# Reshaping an antibody against a clostridial ribosomal-family protein

The starting design was an antibody Fv, a pair of heavy-chain and light-chain variable domains. It sat against a mostly helical face of its target, a ribosomal protein eL8/eL30/eS12/Gadd45 domain-containing protein from Clostridia. Every structure here, and every gain, loss or tie, was computed rather than measured.

Target sequence: MNNKDKVLSMLGFAQKAGKLVSGESAVKAVYKKGQIYLLILADDFGENRKKFWSHIAAEDNIPVIVVSSKKELGVAVGLSPRALLGITDKQMAIAIEKYMQ

Starting design: VH: QVQLQESGPGLVKPSETLSLTCTVSGGFGSGYLWSWIRQPPGKGLEWIGYISYSGSTKYNPSLKSRVTISVDTSKKQFSLKLSSVTAADTAVYYCARLGFIDHSIALDIWGQGTMVTVSS VL: QSALTQPASVSGSPGQSITISCTGTSSDIGSSIFLSWYQQHPGKAPKFMIYDVSNRPSGVSNRFSGSKSGNTASLTISGLQAEDEADYYCSSLRRFLRTAFGGGTKLTVL

Structure prediction before any mutation:
């Protein structure tokens, strides 16, 4: 099953359609506003950074997916390598998460 | 309910610029890619490009040098300009919405189309 | 030229089942998750009929079904009716969210 490719394609759509933020500063800012419905972490993001974000998201019942690499995530959203993405649309978040179950 | 309606001149002279507008009622915003597609008489559908609510675009490589798609969020409109037209650009032009449908992505809403003829 | 290949025409009699094929590359069909079908009557806009290979949007008759095997997608129309006479287009979503259409198939109901 090629669920990684489906997730990457949906991340590309979310970025183009204006429902994705990327990078720690932007994600943190939008997260504080309660507008993050799913976090995406690159597998090669630092272990302490993955633990930090996973812990924060768990406290707020925000799902987290660890998938792909910084390079592949960057390509998927048409940017340089990205370690952290946030989905700002609830329906898109549900759809993307479904592929990782 | 979301509806899309194309408008613009039905006749354009060769070498001039074709200019069309799509008016969106019932829900123009982020979360979608607002698309243009055309169909020459008796032929198939050809994707031209899309624009997001914030102005991000992507164009068909075969048309890219001649195409500009723009958005006017206050008027709930997005527009197509195709420069240096020839008879080969005679077609019905459609606007359409690309969006999430459950766990997929598709062109789920189309305008009725407008015929543009390129002729002297 | 279309990267998705459809037969130019198919025909059937009322009440029969017919199938329209759409063949492409592995990236356009085989592993693609964004495969759709559109129906177009003469002089009308395309109508969204199938998404994600086999799902029907609300208001589309269950006489219309979609499937995929390898690099070939299929639209099947059962209980063929006169109003099904139309052109049918398959579509997939390419890299950078660019839409690809098949060349279209004219369905004639005899």
């Amino acid at each position: 099953m090629n669920n990684k490719d489906k997730v990457l394609s949906m991340l590309g759509f979310a970025q183009k359609a204006g429902k994705l933020v990327s990078g720690e500063s932007a994600v943190k800012a939008v997260y504080k506003k309660g507008q993050i419905y799913l976090l995406i972490l690159a597998d090669d993001f630092g272990e302490n950074r993955k633990k930090f974000w996973s812990h924060i998201a768990a406290e707020d019942n925000i799902p987290v997916i660890v998938v792909s690499s910084k390079k592949e995530l960057g390509v998927a959203v048409g940017l340089s390598p990205r370690a952290l993405l946030g989905i700002t649309d609830k329906q898109m978040a549900i759809a993307i998460e479904k592929y990782m179950q | 309910q979301v509806q899309l309606q194309e408008s613009g001149p039905g006749l354009v002279k060769p070498s001039e610029t074709l200019s069309l507008t799509c008016t969106v009622s019932g829900g123009f915003g982020s979360g979608y890619l607002w698309s243009w597609i055309r169909q020459p008489p008796g032929k198939g559908l050809e994707w031209i490009g899309y624009i997001s609510y914030s102005g991000s675009t992507k164009y068909n490589p075969s048309l890219k040098s001649r195409v500009t798609i723009s958005v006017d969020t206050s008027k709930k409109q997005f527009s197509l300009k195709l420069s240096s037209v020839t008879a080969a650009d005679t077609a019905v032009y459609y606007c359409a919405r690309l969006g999430f449908i459950d766990h997929s992505i598709a062109l789920d809403i189309w305008g009725q189309g407008t015929m543009v003829t390129v002729s002297s | 030229q279309s990267a998705l290949t459809q037969p130019a025409s198919v025909s059937g009699s009322p009440g029969q089942s017919i199938t329209i094929s759409c063949t492409g590359t592995s990236s356009d069909i085989g592993s693609s998750i964004f495969l759709s079908w559109y129906q177009q009557h003469p002089g009308k806009a395309p109508k969204f009929m199938i998404y994600d290979v086999s799902n029907r949007p609300s208001g589309v008759s269950n006489r219309f079904s979609g499937s995929k095997s390898g690099n070939t997608a299929s639209l099947t129309i059962s209980g063929l009716q006169a109003e099904d006479e139309a052109d049918y287009y398959c579509s997939s979503l390419r890299r950078f969210l660019r839409t690809a259409f098949g060349g279209g198939t004219k369905l004639t109901v005899l």

Numbering runs sequentially along each chain, not by an antibody scheme. Residues without a chain label belong to the target.

The target's Phe13 was surrounded by heavy-chain Leu33, Leu98, Phe100 and Ile105 and by light-chain Leu97. Hydrogen bonds tied the heavy chain to target Lys16, Ala17 and Tyr99, while the light chain also covered Lys6, Ser9 and Met10. Each variant was built from the best design so far, the incumbent.

## Heavy-chain histidine 103 to threonine, light-chain serine 31 to lysine

The histidine lay against target Ala95 and Tyr99, while the serine had no lasting contact. With these mutations, the binder was predicted to hold the target more firmly, and it became the incumbent.

The threonine also reached Lys98, which gained a salt bridge to heavy-chain Asp102. The smaller side chain may have let the loop settle against this helix, though the new lysine could have helped from a distance.

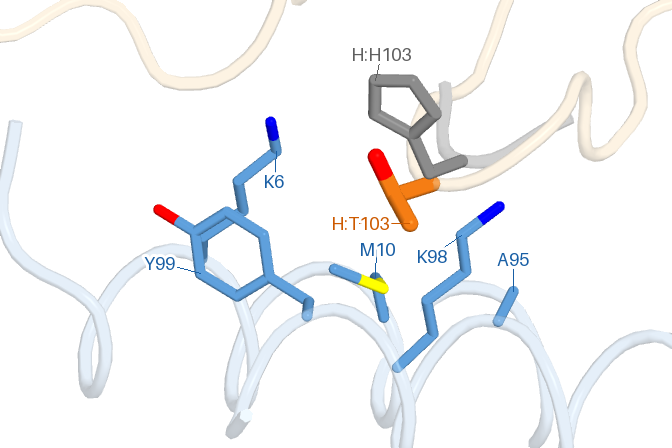
Heavy-chain histidine 103 (gray) to threonine (orange), with target Ala95, Lys98 and Tyr99 (blue). The close-ups each come from a single predicted structure, whose polar contacts are dashed; a bond that most other predictions lack is treated as absent in the text.

## Heavy-chain threonine 103 to tyrosine, light-chain isoleucine 33 to tryptophan

The threonine touched target Ala95, Lys98 and Tyr99, and the isoleucine touched Lys6 and Ser9. Versus the incumbent, this variant was predicted to be the weaker binder and was dropped.

The tyrosine hydrogen-bonded to Lys98, but the salt bridge disappeared. The tryptophan met Met1, Asp5 and Lys6. Either ring may have been too bulky for its site.

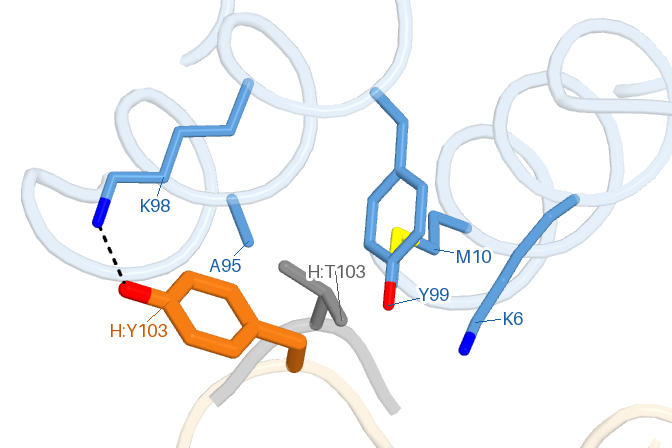
Heavy-chain threonine 103 to tyrosine, with target Ala95, Lys98 and Tyr99.

## Heavy-chain glycine 31 to serine and tyrosine 50 to arginine

The glycine shared a backbone hydrogen bond with target Ala17, and the tyrosine rested on Lys16. The computed verdict was a greatly impaired binder, so the incumbent stayed.

The serine bonded to Asp89 instead, the arginine found no steady partner, and heavy-chain Ser56 lost its bond to Lys16. Losing glycine's flexibility or placing a positive charge near that lysine could each have hurt.

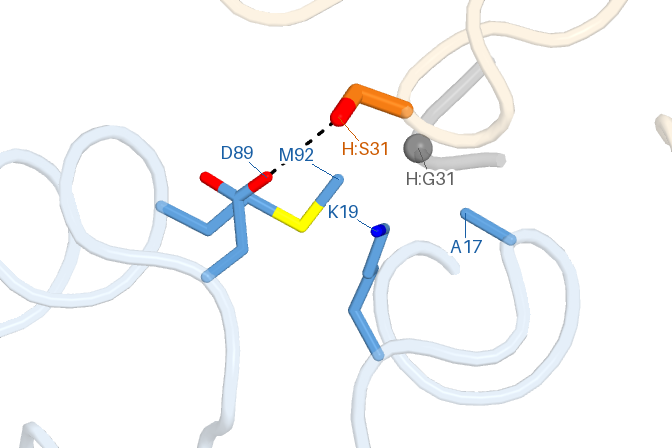
Heavy-chain glycine 31 to serine, with target Ala17 and Asp89.

## Heavy-chain aspartate 102 to tyrosine, light-chain leucine 97 to isoleucine

The aspartate paired with target Lys98, and the leucine touched Phe13 and Lys16. The new sequence bound with about the same predicted tightness and was not adopted.

The tyrosine only grazed Ala95, the isoleucine met Gly12 and Phe13, and heavy-chain Thr57 gained a backbone hydrogen bond to Lys16. The salt bridge was apparently dispensable, or its loss was offset.

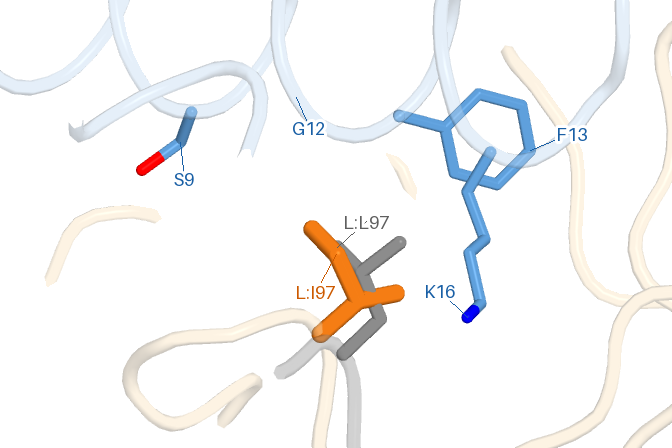
Light-chain leucine 97 to isoleucine, with target Gly12, Phe13 and Lys16.

## Heavy-chain leucine 33 to methionine, light-chain leucine 97 to lysine

Both leucines touched target Phe13 and Lys16, and the heavy-chain one also reached Ala17. With these mutations, the modelled binder held the target less firmly, and neither was kept.

The methionine preserved its position's contacts, but the lysine made no lasting ones. Replacing a hydrophobic contact with a positive charge near Lys16 was the likelier cause.

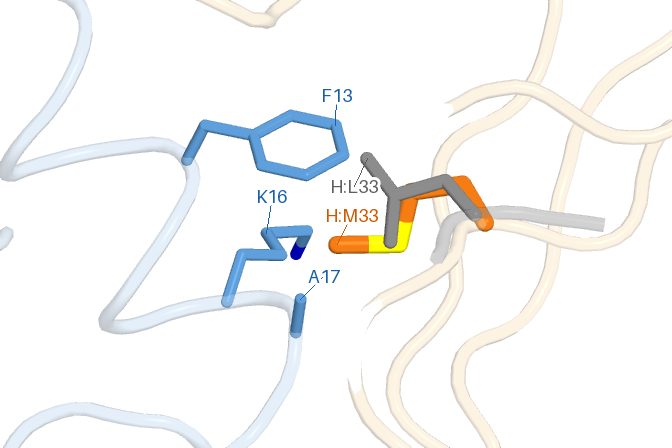
Heavy-chain leucine 33 to methionine, with target Phe13, Lys16 and Ala17.

## Heavy-chain lysine 58 to aspartate, light-chain isoleucine 33 to leucine

The lysine had no steady contact, while the isoleucine lay on target Lys6 and Ser9. Versus the incumbent, this variant was predicted to be the stronger binder, and it took over.

The leucine touched Asp5 and Lys6, and heavy-chain Thr103 gained a hydrogen bond to Tyr99. The aspartate found no direct partner, but its negative charge may have suited this lysine-rich face.

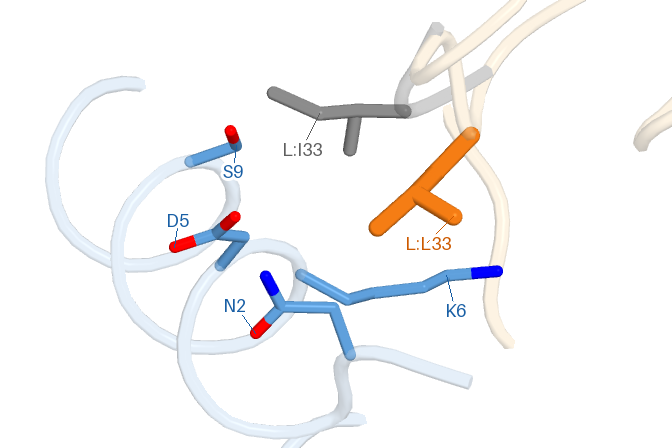
Light-chain isoleucine 33 to leucine, with target Asp5, Lys6 and Ser9.

## Heavy-chain leucine 33 to glutamate and threonine 103 to tyrosine

The leucine covered target Phe13, Lys16 and Ala17, and the threonine bonded to Tyr99. The predicted verdict was a severely impaired binder, which was discarded.

The variant could not be placed reliably on the target, so its contacts were unknown. Burying a charge beside Phe13 was a plausible cost, perhaps compounded by the tyrosine.

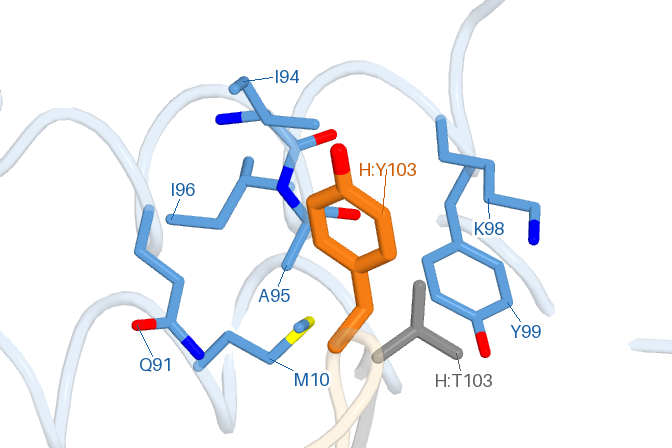
Heavy-chain threonine 103 to tyrosine, overlaid on the earlier design's pose, with target Ala95, Lys98 and Tyr99.

## Heavy-chain tyrosine 32 to phenylalanine and leucine 33 to phenylalanine

The tyrosine brushed target Phe13 and Ala17, while the leucine sat against both and Lys16. This sequence was predicted to bind far more loosely and was set aside.

Heavy-chain Phe33 kept the leucine's partners, but its mutated neighbor lost contact, and hydrogen bonds to Ala17, Lys16 and Tyr99 vanished. A ring in place of leucine may have wedged the surfaces apart.

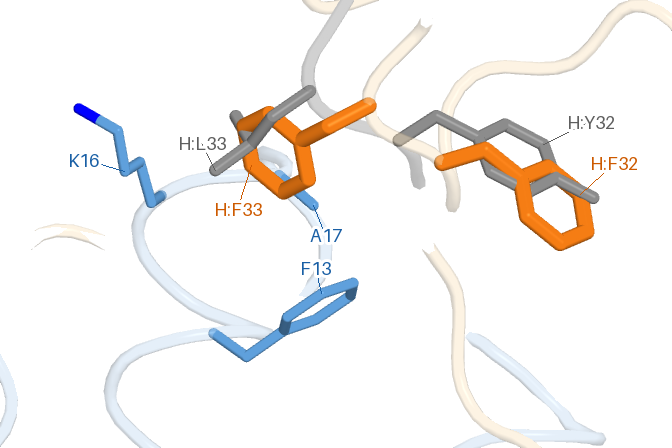
Heavy-chain tyrosine 32 and leucine 33 to phenylalanine, with target Phe13, Lys16 and Ala17.

## Heavy-chain tyrosine 32 to tryptophan and threonine 57 to serine

The tyrosine skimmed target Phe13 and Ala17, as the threonine did Lys16. With these mutations, the binder was predicted to hold on about as firmly, and the incumbent remained.

Both replacements made the same faint contacts, suggesting that these positions had room for similar side chains.

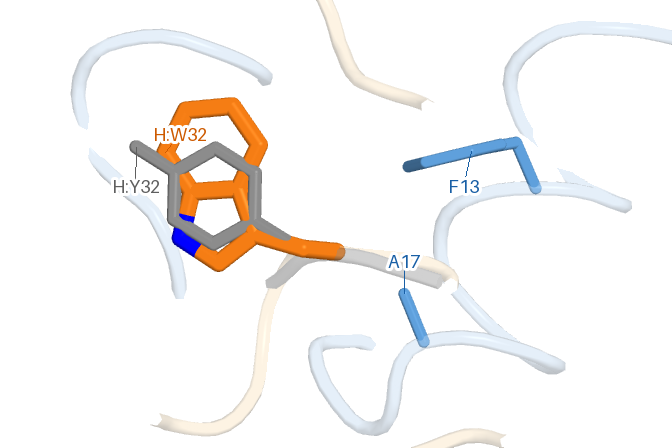
Heavy-chain tyrosine 32 to tryptophan, with target Phe13 and Ala17.

## Heavy-chain serine 56 to asparagine and isoleucine 105 to leucine

The serine hydrogen-bonded to target Lys16, and the isoleucine leaned on Phe13. Versus the incumbent, this variant was computed to be much the weaker binder and was dropped.

The asparagine lost that bond. The leucine touched Met10 and Phe13, while heavy-chain Phe100 left Phe13 and met Gln91. Together, two conservative changes seem to have disturbed a close fit.

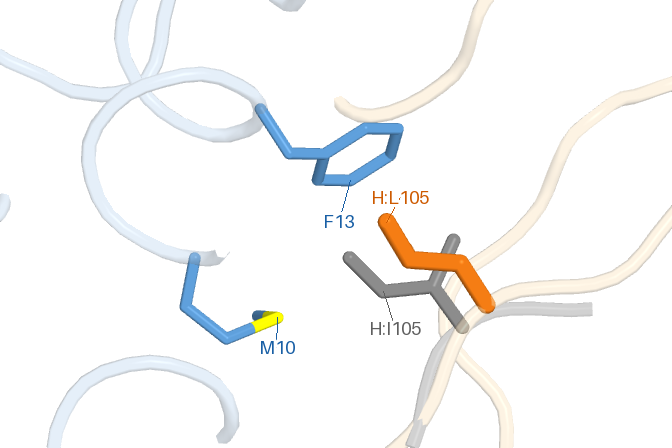
Heavy-chain isoleucine 105 to leucine, with target Met10 and Phe13.

## Heavy-chain leucine 33 to lysine and phenylalanine 100 to methionine

Both old residues touched target Phe13, and the phenylalanine also met Met10, Met92 and Ala95. The modelled verdict was a badly impaired binder, leaving the incumbent in place.

No dependable binding arrangement emerged. A positive charge beside Phe13 and Lys16 was the natural suspect, but the methionine's share could not be separated.

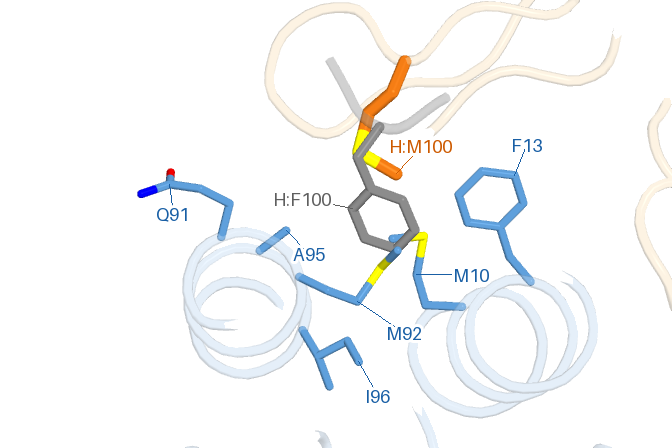
Heavy-chain phenylalanine 100 to methionine, with target Met10, Phe13 and Met92.

## Heavy-chain glycine 99 to phenylalanine and threonine 103 to tyrosine

The glycine grazed target Phe13, and the threonine engaged Ala95, Lys98 and Tyr99. This sequence bound far more loosely in the prediction and was not kept.

The phenylalanine still only grazed Phe13. The tyrosine reached Ile94 but retained only the backbone bond to Tyr99. The added bulk probably distorted the loop.

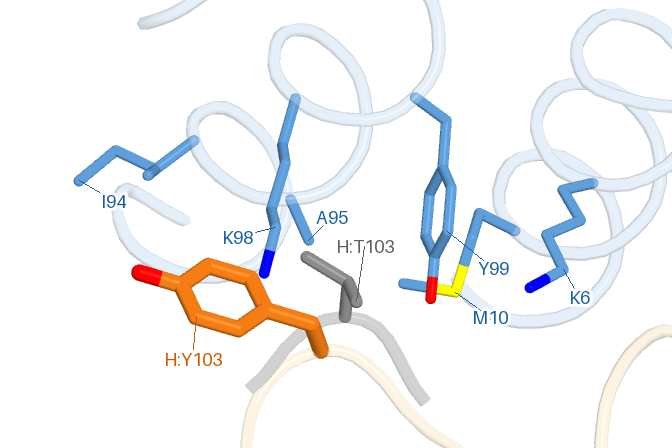
Heavy-chain threonine 103 to tyrosine, with target Ile94, Ala95, Lys98 and Tyr99.

## Heavy-chain tyrosine 32 to alanine and threonine 103 to valine

The tyrosine lightly touched target Phe13 and Ala17, while the threonine bonded to Tyr99. With these mutations, the binder was expected to hold the target less firmly, so both were dropped.

The alanine kept the faint contacts. Valine, shaped like threonine but without its hydroxyl, retained only Ala95 and the backbone bond to Tyr99. The missing hydroxyl may have mattered, as may the missing ring.

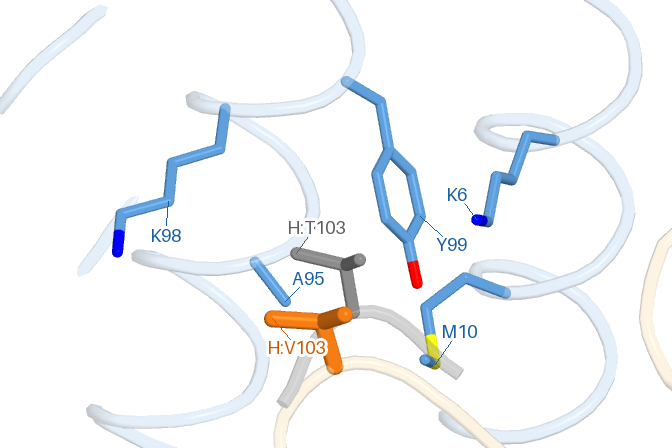
Heavy-chain threonine 103 to valine, with target Ala95, Lys98 and Tyr99.

## Heavy-chain tyrosine 32 to tryptophan and phenylalanine 100 to asparagine

The tyrosine brushed target Phe13 and Ala17, and the phenylalanine nestled among Met10, Phe13, Met92 and Ala95. Versus the incumbent, this variant was predicted to be far weaker and was discarded.

Its position on the target was uncertain. Since the same tryptophan had appeared tolerable earlier, polar asparagine in a hydrophobic patch was the likely cause.

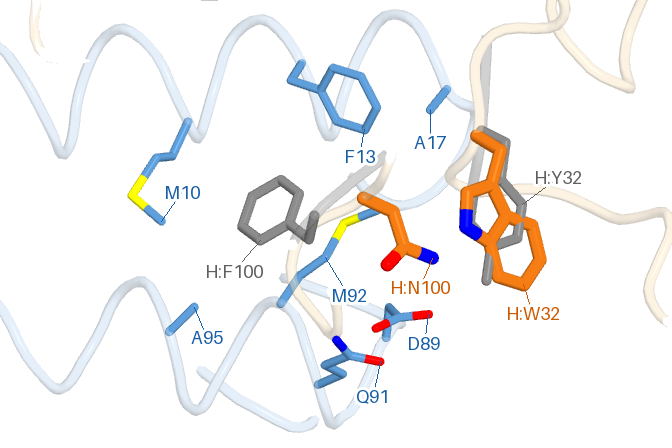
Heavy-chain tyrosine 32 to tryptophan and phenylalanine 100 to asparagine, overlaid on the earlier design's pose, with target Met10, Phe13, Ala17 and Met92.

## Heavy-chain phenylalanine 100 to leucine, light-chain arginine 94 to serine

The phenylalanine occupied that same hydrophobic patch, while the arginine had no lasting contact. The computed verdict was an improved binder, which became the incumbent.

The leucine touched target Met10, Gln91 and Met92, and the serine had no steady partner. Heavy-chain Ile105 gained Met10 and light-chain Phe34 gained Tyr99, although some heavy-chain contacts with Lys16, Ala17 and Tyr99 were lost. Repacking around a smaller side chain, reduced positive charge, or both could explain the gain.

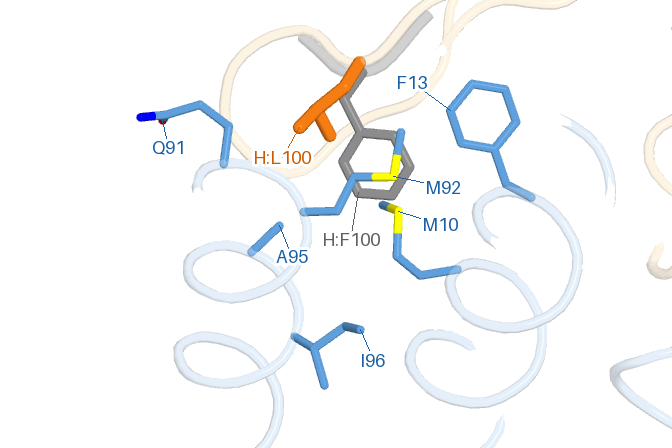
Heavy-chain phenylalanine 100 to leucine, with target Met10, Phe13, Gln91 and Met92.

## The final design

That variant was the best overall, predicted to bind far better than the start through a confidently modelled interface. It carried heavy-chain Asp58, Leu100 and Thr103, and light-chain Lys31, Leu33 and Ser94.

Final design: VH: QVQLQESGPGLVKPSETLSLTCTVSGGFGSGYLWSWIRQPPGKGLEWIGYISYSGSTDYNPSLKSRVTISVDTSKKQFSLKLSSVTAADTAVYYCARLGLIDTSIALDIWGQGTMVTVSS VL: QSALTQPASVSGSPGQSITISCTGTSSDIGKSLFLSWYQQHPGKAPKFMIYDVSNRPSGVSNRFSGSKSGNTASLTISGLQAEDEADYYCSSLSRFLRTAFGGGTKLTVL

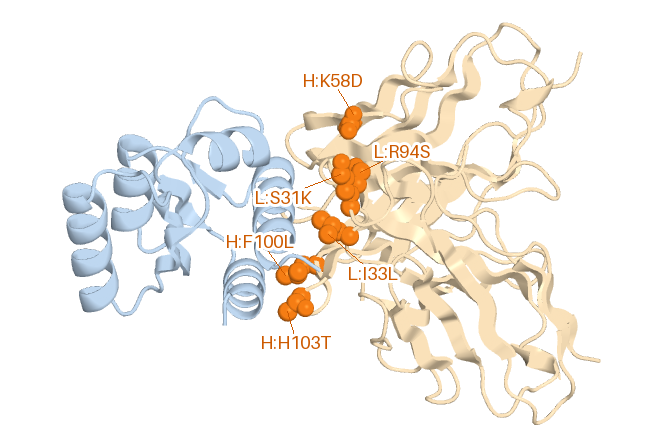
The final complex, with the target pale blue, the binder pale orange and the mutated side chains as orange spheres.

## What this target wants

Mutations came in pairs, so preferences at single positions remain inferences. The predictions favored aliphatic side chains around target Met10, Phe13 and Met92, supplied by heavy-chain Leu33, Leu98, Leu100 and Ile105 and light-chain Leu97. They also favored a small, polar threonine at heavy-chain 103 beside Tyr99, and glycine at heavy-chain 31, bonded through its backbone to Ala17.

The final rim was polar: light-chain Asp52 and Arg95 formed salt bridges with target Lys6 and Asp5 respectively, and heavy-chain Ser30 hydrogen-bonded to Lys19.

The predictions disfavored variants with a charge at heavy-chain 33, a positive charge at heavy-chain 50 or light-chain 97, or asparagine at heavy-chain 100. They likewise argued against large aromatic rings at heavy-chain 33, 99 and 103, even where a ring added a contact.